# Editing a nanobody against a pentapeptide repeat protein

The target is a pentapeptide repeat protein from Synechococcus sp., and the binder is a 119-residue nanobody.

Target sequence: MKEQHSWQSGTNPMNYSTEQTSVEELSKEIREHTGERVVLEGADLGEAKLSNTDLSNANLREADLGIADLTFANLREADLRGANLFGADLRGADLGGADLRGADLVGADLTFADLTFADLRGADLCLADVFGARNLTHEQLTEALLCNTVLPTGISLDPNRDCEG

Starting design: QVQLQESGGGLVQSGGSLRLSCAASRNISELHQMGWYRQAPGNQRELVASITKGGNIQYVDSVKGRFTISRDIAENTVYLQMNSLNPEDTAVYYCKGIELLRRPYEEYWGKGTQVTVSS

Predicted starting complex, target first:
Amino acid sequence: MKEQHSWQSGTNPMNYSTEQTSVEELSKEIREHTGERVVLEGADLGEAKLSNTDLSNANLREADLGIADLTFANLREADLRGANLFGADLRGADLGGADLRGADLVGADLTFADLTFADLRGADLCLADVFGARNLTHEQLTEALLCNTVLPTGISLDPNRDCEG
Amino acid sequence: QVQLQESGGGLVQSGGSLRLSCAASRNISELHQMGWYRQAPGNQRELVASITKGGNIQYVDSVKGRFTISRDIAENTVYLQMNSLNPEDTAVYYCKGIELLRRPYEEYWGKGTQVTVSS
Repeated sequence: MKEQHSWQSGTNPMNYSTEQTSVEELSKEIREHTGERVVLEGADLGEAKLSNTDLSNANLREADLGIADLTFANLREADLRGANLFGADLRGADLGGADLRGADLVGADLTFADLTFADLRGADLCLADVFGARNLTHEQLTEALLCNTVLPTGISLDPNRDCEG
Repeated sequence: QVQLQESGGGLVQSGGSLRLSCAASRNISELHQMGWYRQAPGNQRELVASITKGGNIQYVDSVKGRFTISRDIAENTVYLQMNSLNPEDTAVYYCKGIELLRRPYEEYWGKGTQVTVSS
């Protein structure tokens, strides 16, 4: 039996964690939701077309968003811990306050994303393009992984700090 | 598979210039990142410059203002213009390309070209 969790007080979340629908159908449901926090823990959203989608406060823990189009998505305060964002297109996305601990952002395009107060501890930013990202600080990157990472102007960290080799 | 072939290395006097070329066997606009690395004897291979698919560029601090990475998509070629060379730039220079597949990503390396800067 698949397990799903819906613990948000005060609302009835839209829970997709155990859905056995195609990525296309799941993406449609996500794009059409209104006013409700979505629960997508562990969901398979590889290559999903989620541009401009409201995923604020979403539970995306360990979701597979590899190669997904998340351009201009609202991910404010989303829980993305351990999510697979390998090669995801996050150009211009709002990640303000998002929890990205341990997320796989290898090769993700974060250009011009808003990273205000995002938690990047343990996130893998190898090959990520973070050019032009807004409000990203030195401190947010202290415990991220950097290898072949394109960093915003004004960040003086070594973009190859964590390469193995 | 992407094959990378460097050219343009050689011997040059301090203060001189060289232009390295890296020809790719496939359309470079589809590679996530291309770059130049160098390895001097006794040292680890280090990034010199990289350019992303979107055209965003990084340089290691020791070459900023002296080296310029560029690409010609029509010719499937990445260049490194090296000006104001000094003996510390002596190394084998390698071209690297990265192809981001869903899993795993691929790294392609050229065989390297020697750059030697005499004092």

Residues are numbered sequentially along each chain, not by an antibody scheme. All structures and binding outcomes here come from computation, not experiment.

The starting design sits against the target's loops. In its CDR3, Ile98, Leu100 and Tyr105 cover a nonpolar patch formed by target Phe86, Val106, Gly107 and Leu127, while Arg102 makes a salt bridge with target Glu47. In CDR2, Thr52 and Asn56 hydrogen-bond to target Asp129, and Gln58 rests on target Pro159. His32 in CDR1 and Tyr37 in the framework add hydrogen bonds to the target's Leu127 backbone and Asn148, respectively.

Each mutant is built from the working design, the best so far, and compared with it. Edits always name binder residues.

## 1. p.His32Tyr + p.Leu101Phe

His32 lies against target Gly107 and hydrogen-bonds to the backbone of target Leu127. Leu101 only grazes target Phe86.

Predicted binding after these edits is greatly reduced, and the working design stays. The mutant cannot be placed reliably on the target. Tyrosine may be too long to reproduce histidine's backbone bond, though the bulkier Phe101 could also be responsible.

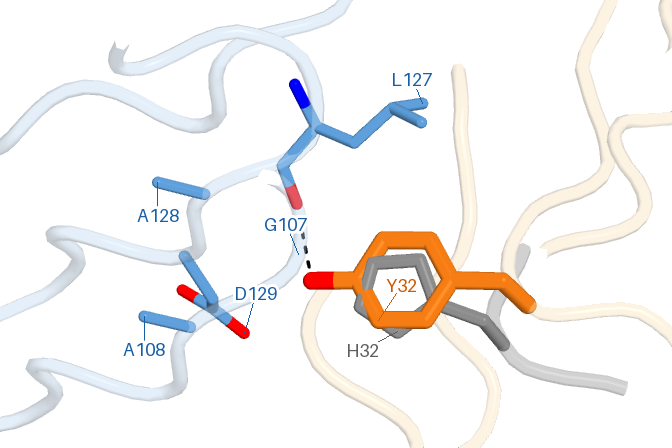
The p.His32Tyr edit near target Gly107, Leu127 and Asp129, with the old side chain gray, the new one orange and target residues blue. Throughout, dashed lines are the polar contacts of just the one model drawn; only those that persist from model to model count as bonds in the text.

## 2. p.Leu100Ala + p.Tyr105Lys

Leu100 packs against target Phe86 and Gly107, and Tyr105 against target Phe86, Val106 and Leu127.

Compared with the working design, this pair produces far looser predicted binding and is dropped. No dependable pose emerges. Shrinking one side chain and charging the other probably leaves the nonpolar patch poorly covered.

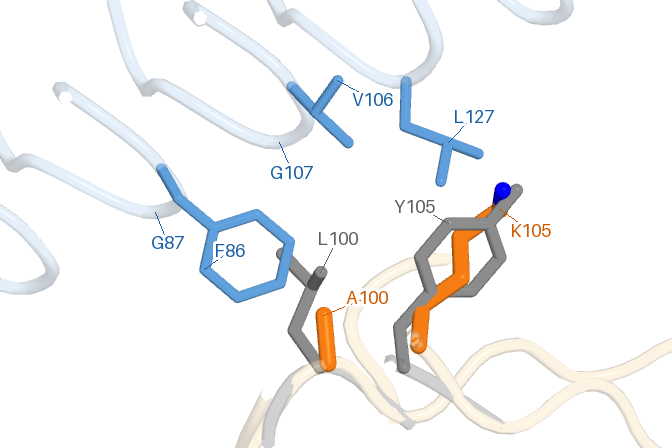
The p.Leu100Ala + p.Tyr105Lys mutant laid onto the earlier design's pose, near target Phe86, Val106, Gly107 and Leu127.

## 3. p.Gln33Met + p.Pro104Gln

Gln33, in CDR1, brushes target Leu127 and Asn148. Pro104, in CDR3, has no lasting contact with the target.

Introducing these edits raises the predicted affinity, and the mutant becomes the working design. Met33 settles against target Leu127, while Ile98 loses its packing there. Gln104 just reaches target Phe86. Nonpolar methionine plausibly suits a leucine neighbour better than glutamine does, although removing the proline may also help the loop.

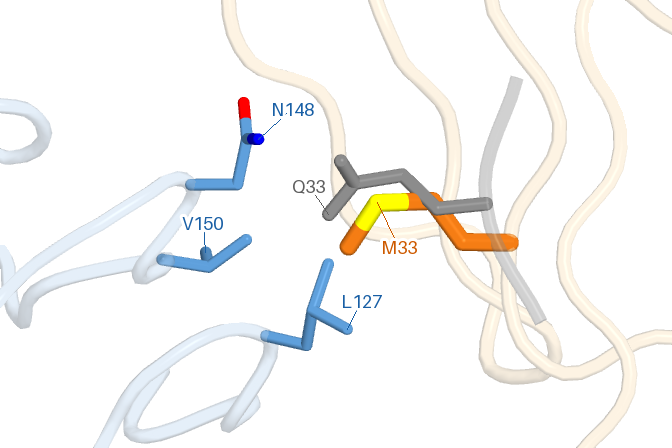
The p.Gln33Met edit beside target Leu127, Asn148 and Val150.

## 4. p.Asn56Ile + p.Leu101Gly

Asn56 hydrogen-bonds to target Asp129 and packs against it and Phe131. Leu101 lightly touches target Ile67 and Phe86.

Were the binder to take on both edits, the expected result would be a severe loss of binding, so neither is kept. The mutant's position is uncertain. Isoleucine's side chain cannot donate a hydrogen bond to aspartate, and glycine may make CDR3 too flexible.

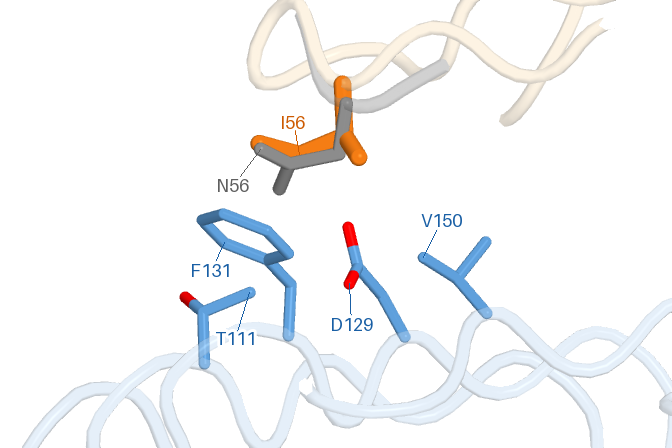
The p.Asn56Ile edit beside target Asp129 and Phe131.

## 5. p.Gln58Asn + p.Gln104Asn

Gln58 rests on target Pro159, and Gln104 skims target Phe86.

Predicted affinity after these edits is essentially unchanged, and the working design stands. Both asparagines keep the contacts of the longer glutamines, which may explain the tolerance. Elsewhere, Ser50 gains a hydrogen bond to target Asn148 and Ile98 packs against target Leu127 again, with no evident net benefit.

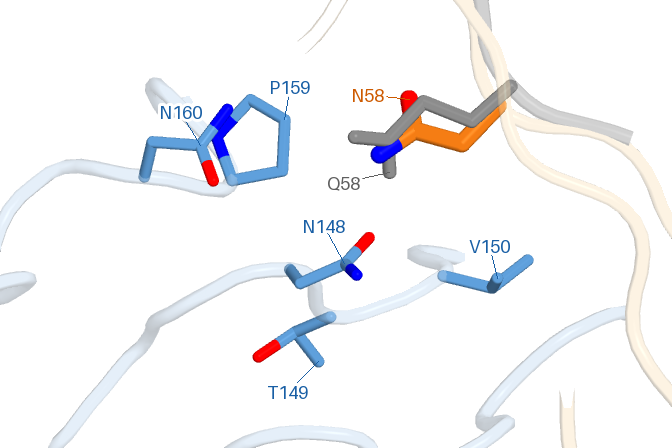
The p.Gln58Asn edit near target Asn148, Val150 and Pro159.

## 6. p.Ile98Gln + p.Leu101Val

In the working design, Ile98 makes only glancing contact with target Leu127, as Leu101 does with target Ile67 and Phe86.

Modelled binding after these edits is sharply reduced, and both are discarded. No trustworthy pose is found, which such light contacts do little to explain. Position 98 may need to stay nonpolar, or Leu101 may help shape CDR3, since phenylalanine and glycine there also accompany large losses.

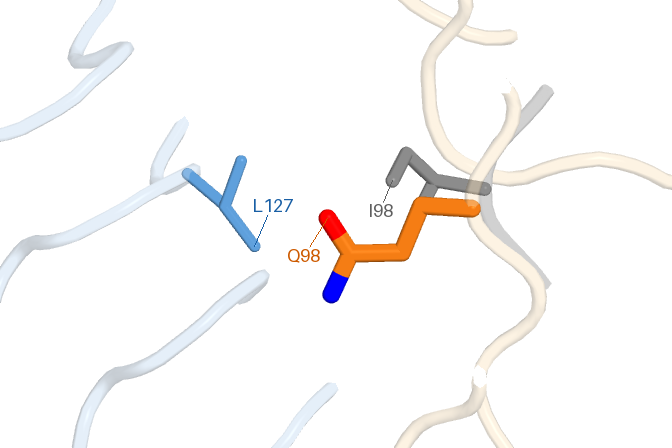
The p.Ile98Gln edit beside target Leu127.

## 7. p.Asn56Lys + p.Leu100Met

Asn56 bonds to target Asp129 and leans on Phe131. Leu100 covers target Phe86 and Gly107.

Relative to the working design, these edits give much looser predicted binding and are set aside. The binder has no well-defined placement. Lysine could in principle pair with aspartate, but may be too long for this spot, and flexible methionine may fit less snugly than leucine.

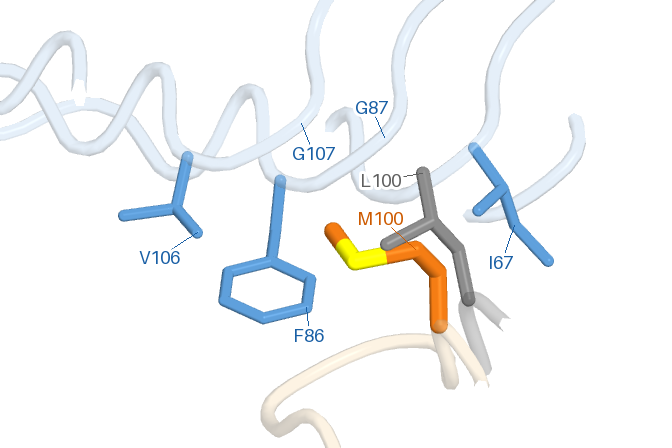
The p.Leu100Met edit near target Phe86, Val106 and Gly107.

## 8. p.Met33Glu + p.Arg102Ser

Met33 packs against target Leu127. In the working design, Arg102 forms salt bridges with target Asp44 and Asp64 and lies against Gly46.

Introducing this pair lowers the computed affinity drastically, so the working design is retained. The complex cannot be modelled with confidence. Glutamate puts a charge beside a nonpolar residue, while serine gives up the positive charge facing an acidic cluster. Either could account for the loss.

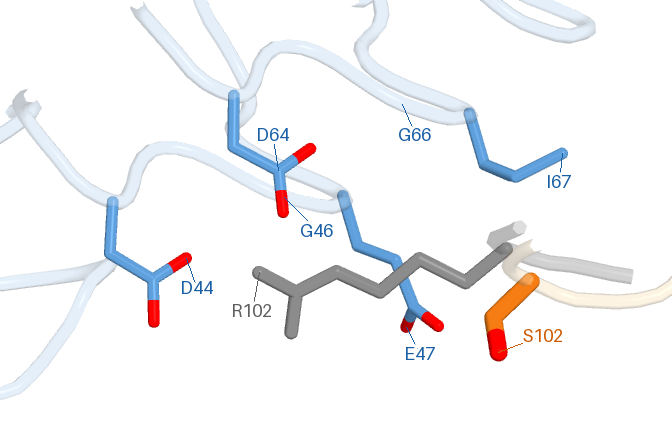
The p.Arg102Ser edit near target Asp44, Gly46, Glu47 and Asp64.

## 9. p.Ile57Ala + p.Arg103Tyr

Ile57, in CDR2, makes no consistent target contact. Arg103, in CDR3, forms a salt bridge with target Asp64.

With both edits, the binder would be expected to bind far better, and this mutant becomes the working design. Tyr103 hydrogen-bonds to target Asp64 and packs against it, while Ala57 grazes target Val150. Ser50 and Gln58 gain hydrogen bonds to target Asn148, and Ile98 packs against target Leu127.

Tyrosine may serve well by offering a rigid ring along with a polar group for the aspartate. The new bonds from CDR2 suggest that Ala57 could also contribute by letting that loop settle.

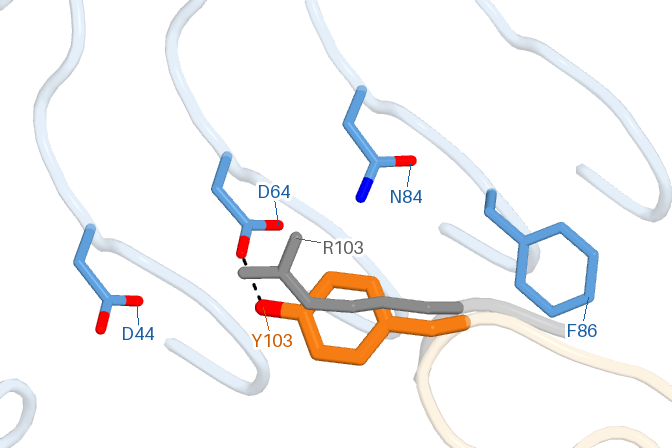
The p.Arg103Tyr edit near target Asp44, Asp64, Asn84 and Phe86.

## 10. p.Thr52Val + p.Asn56Leu

Thr52 and Asn56 both hydrogen-bond to target Asp129 and pack against it. Asn56 also contacts target Phe131.

Predicted affinity after these edits is much reduced, and they are not carried forward. No reliable pose remains. Valine and leucine roughly preserve the original shapes but lack hydrogen-bond donors in their side chains, probably leaving the aspartate covered without polar partners.

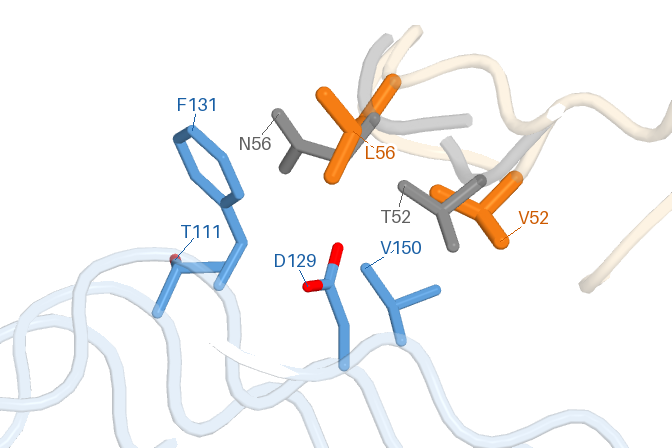
The p.Thr52Val + p.Asn56Leu edits near target Thr111, Asp129, Phe131 and Val150.

## 11. p.Ile98Ala + p.Leu100Ile

Ile98 sits against target Leu127, and Leu100 against target Phe86 and Gly107.

Binding after these edits is predicted to fall steeply, so the working design holds. Again, the mutant's placement is unresolved. Alanine is probably too short to reach the target's leucine, and isoleucine branches closer to the backbone than leucine does. Alanine, methionine and isoleucine at position 100 all accompany large losses, hinting that shape matters there, though none is tested alone.

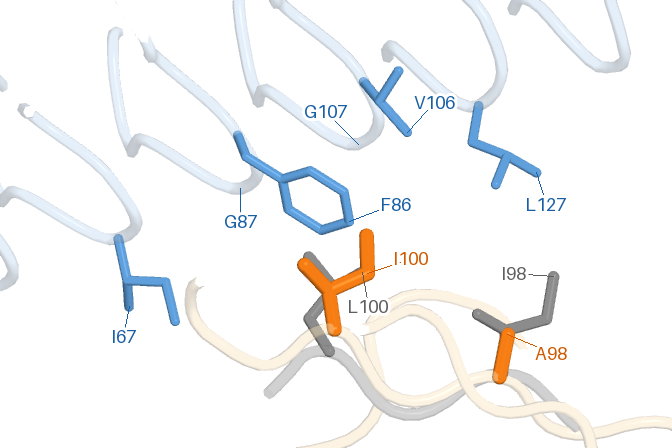
The p.Ile98Ala + p.Leu100Ile edits near target Phe86, Gly107 and Leu127.

## 12. p.Tyr103Phe + p.Tyr105Lys

Tyr103 bonds to and packs against target Asp64. Tyr105 spans target Phe86, Val106 and Leu127.

Against the working design, these edits produce looser predicted binding and are dropped. Phe103, lacking the hydroxyl, only brushes target Asp64, and Lys105 just skims target Phe86 and Leu127. Both the lost hydrogen bond and the thinner packing probably contribute. Because a pose survives with Lys105 here, Ala100 may have played a part in mutant 2, although the backgrounds differ.

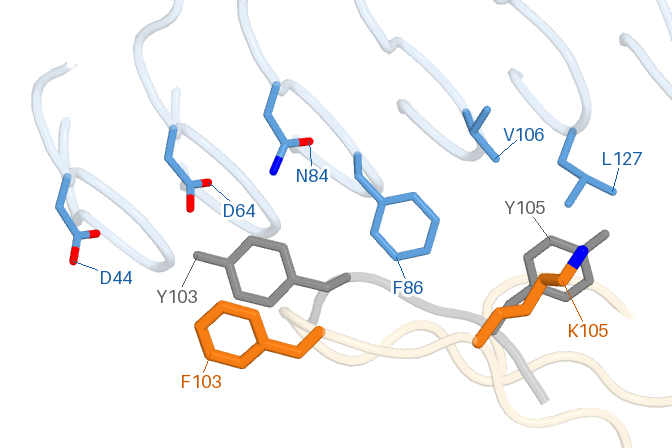
The p.Tyr103Phe + p.Tyr105Lys edits near target Asp64, Phe86, Val106 and Leu127.

## 13. p.Arg102Asp + p.Tyr105Phe

Arg102 makes salt bridges with target Asp44 and Asp64 and packs against Gly46 and Glu47. Tyr105 lies across target Phe86, Val106 and Leu127.

Introducing these edits greatly lowers the predicted affinity, and neither is kept. The binder shifts on the target, and Asp102 finds no stable partner. Phe105 still contacts target Val106 and Leu127, but not Phe86. Gln58 loses its bond to target Asn148, and Leu100 leaves target Gly107. Repulsion between Asp102 and the acidic cluster is a likely cause, though the missing hydroxyl at 105 may add to it.

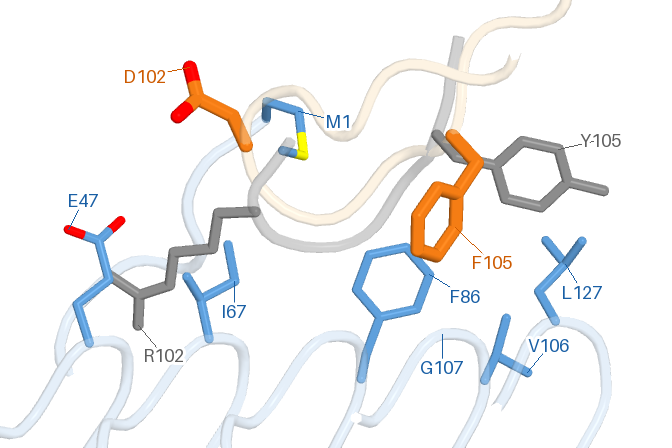
The p.Arg102Asp + p.Tyr105Phe edits near target Glu47, Phe86, Val106 and Leu127.

## 14. p.Gln58Leu + p.Ile98Asp

Gln58 hydrogen-bonds to target Asn148 and packs against Asn148, Val150 and Pro159. Ile98 rests on target Leu127.

Were the binder to adopt these edits, the modelled result would be a loss of binding, so the working design stays. Leu58 keeps its packing on target Asn148 and Pro159, but loses the hydrogen bond and the Val150 contact. Asp98 hardly reaches target Leu127. A short, charged side chain probably suits that leucine poorly, and position 58 may benefit from an amide.

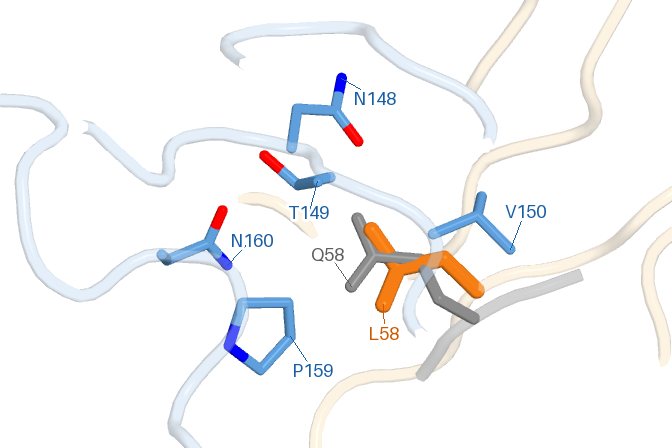
The p.Gln58Leu edit near target Asn148, Val150 and Pro159.

## 15. p.Ser50Leu + p.Ile98Phe

Ser50, in CDR2, hydrogen-bonds to target Asn148. Ile98 packs against target Leu127.

Predicted affinity after these edits is improved, and the mutant becomes the working design. Leu50 packs against target Asn148 and Val150, while Phe98 maintains the contact with target Leu127. Gln58 trades its bond to target Asn148 for one to the target's Leu151 backbone. Met33 loses a contact with target Asn148, and Arg102 one with target Gly46. The larger nonpolar side chains may fill the interface well enough to outweigh these losses, though their separate shares are unknown.

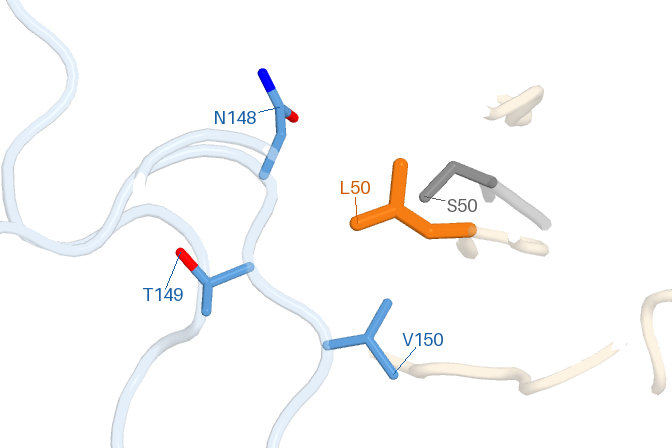
The p.Ser50Leu edit beside target Asn148, Thr149 and Val150.

## The final design

Mutant 15 is the best overall, carrying p.Gln33Met + p.Ser50Leu + p.Ile57Ala + p.Ile98Phe + p.Arg103Tyr + p.Pro104Gln. It is predicted to bind far better than the starting design, with a confidently modelled interface.

Final design: QVQLQESGGGLVQSGGSLRLSCAASRNISELHMMGWYRQAPGNQRELVALITKGGNAQYVDSVKGRFTISRDIAENTVYLQMNSLNPEDTAVYYCKGFELLRYQYEEYWGKGTQVTVSS

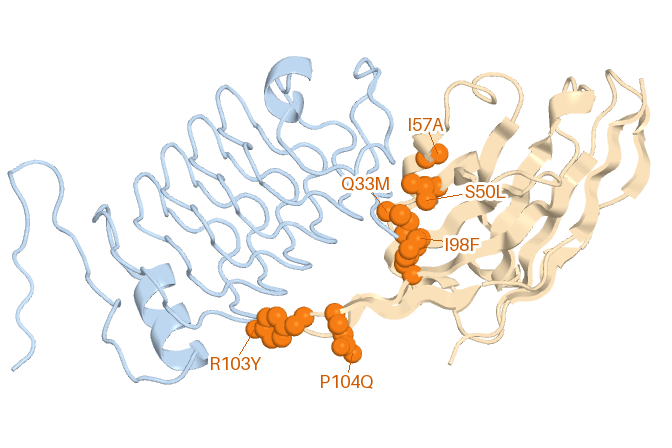
The whole final complex, with the target pale blue, the binder pale orange and the side chains that differ from the start as orange spheres.

## What this target wants from a binder

Because the edits come in pairs, preferences at single positions are inferences.

The predictions favor generous nonpolar cover over the target's Phe86, Val106, Gly107 and Leu127, supplied by binder Met33, Phe98, Leu100 and Tyr105. Binder Leu50 extends the packing to target Val150, and framework Leu47 rests on target Asn160.

Around this packing, they favor well-placed polar partners. Binder Thr52 and Asn56 bond to target Asp129, Tyr103 to target Asp64, and Tyr37 to target Asn148. Binder His32 and Gln58 bond to the target backbone at Leu127 and Leu151, respectively. Binder Arg102 supplies a positive charge for the acidic cluster, pairing with target Glu47 in the final design.

The predictions argue against charged side chains at binder positions 33, 98 and 105, small or polar ones at 98, and neutral or acidic ones at 102. They also disfavor removing the hydrogen-bonding groups at 52, 56, 58 and 103. His32, Asn56, Leu100 and Leu101 look safest left alone, since every mutant that changes one of them is predicted to bind far worse.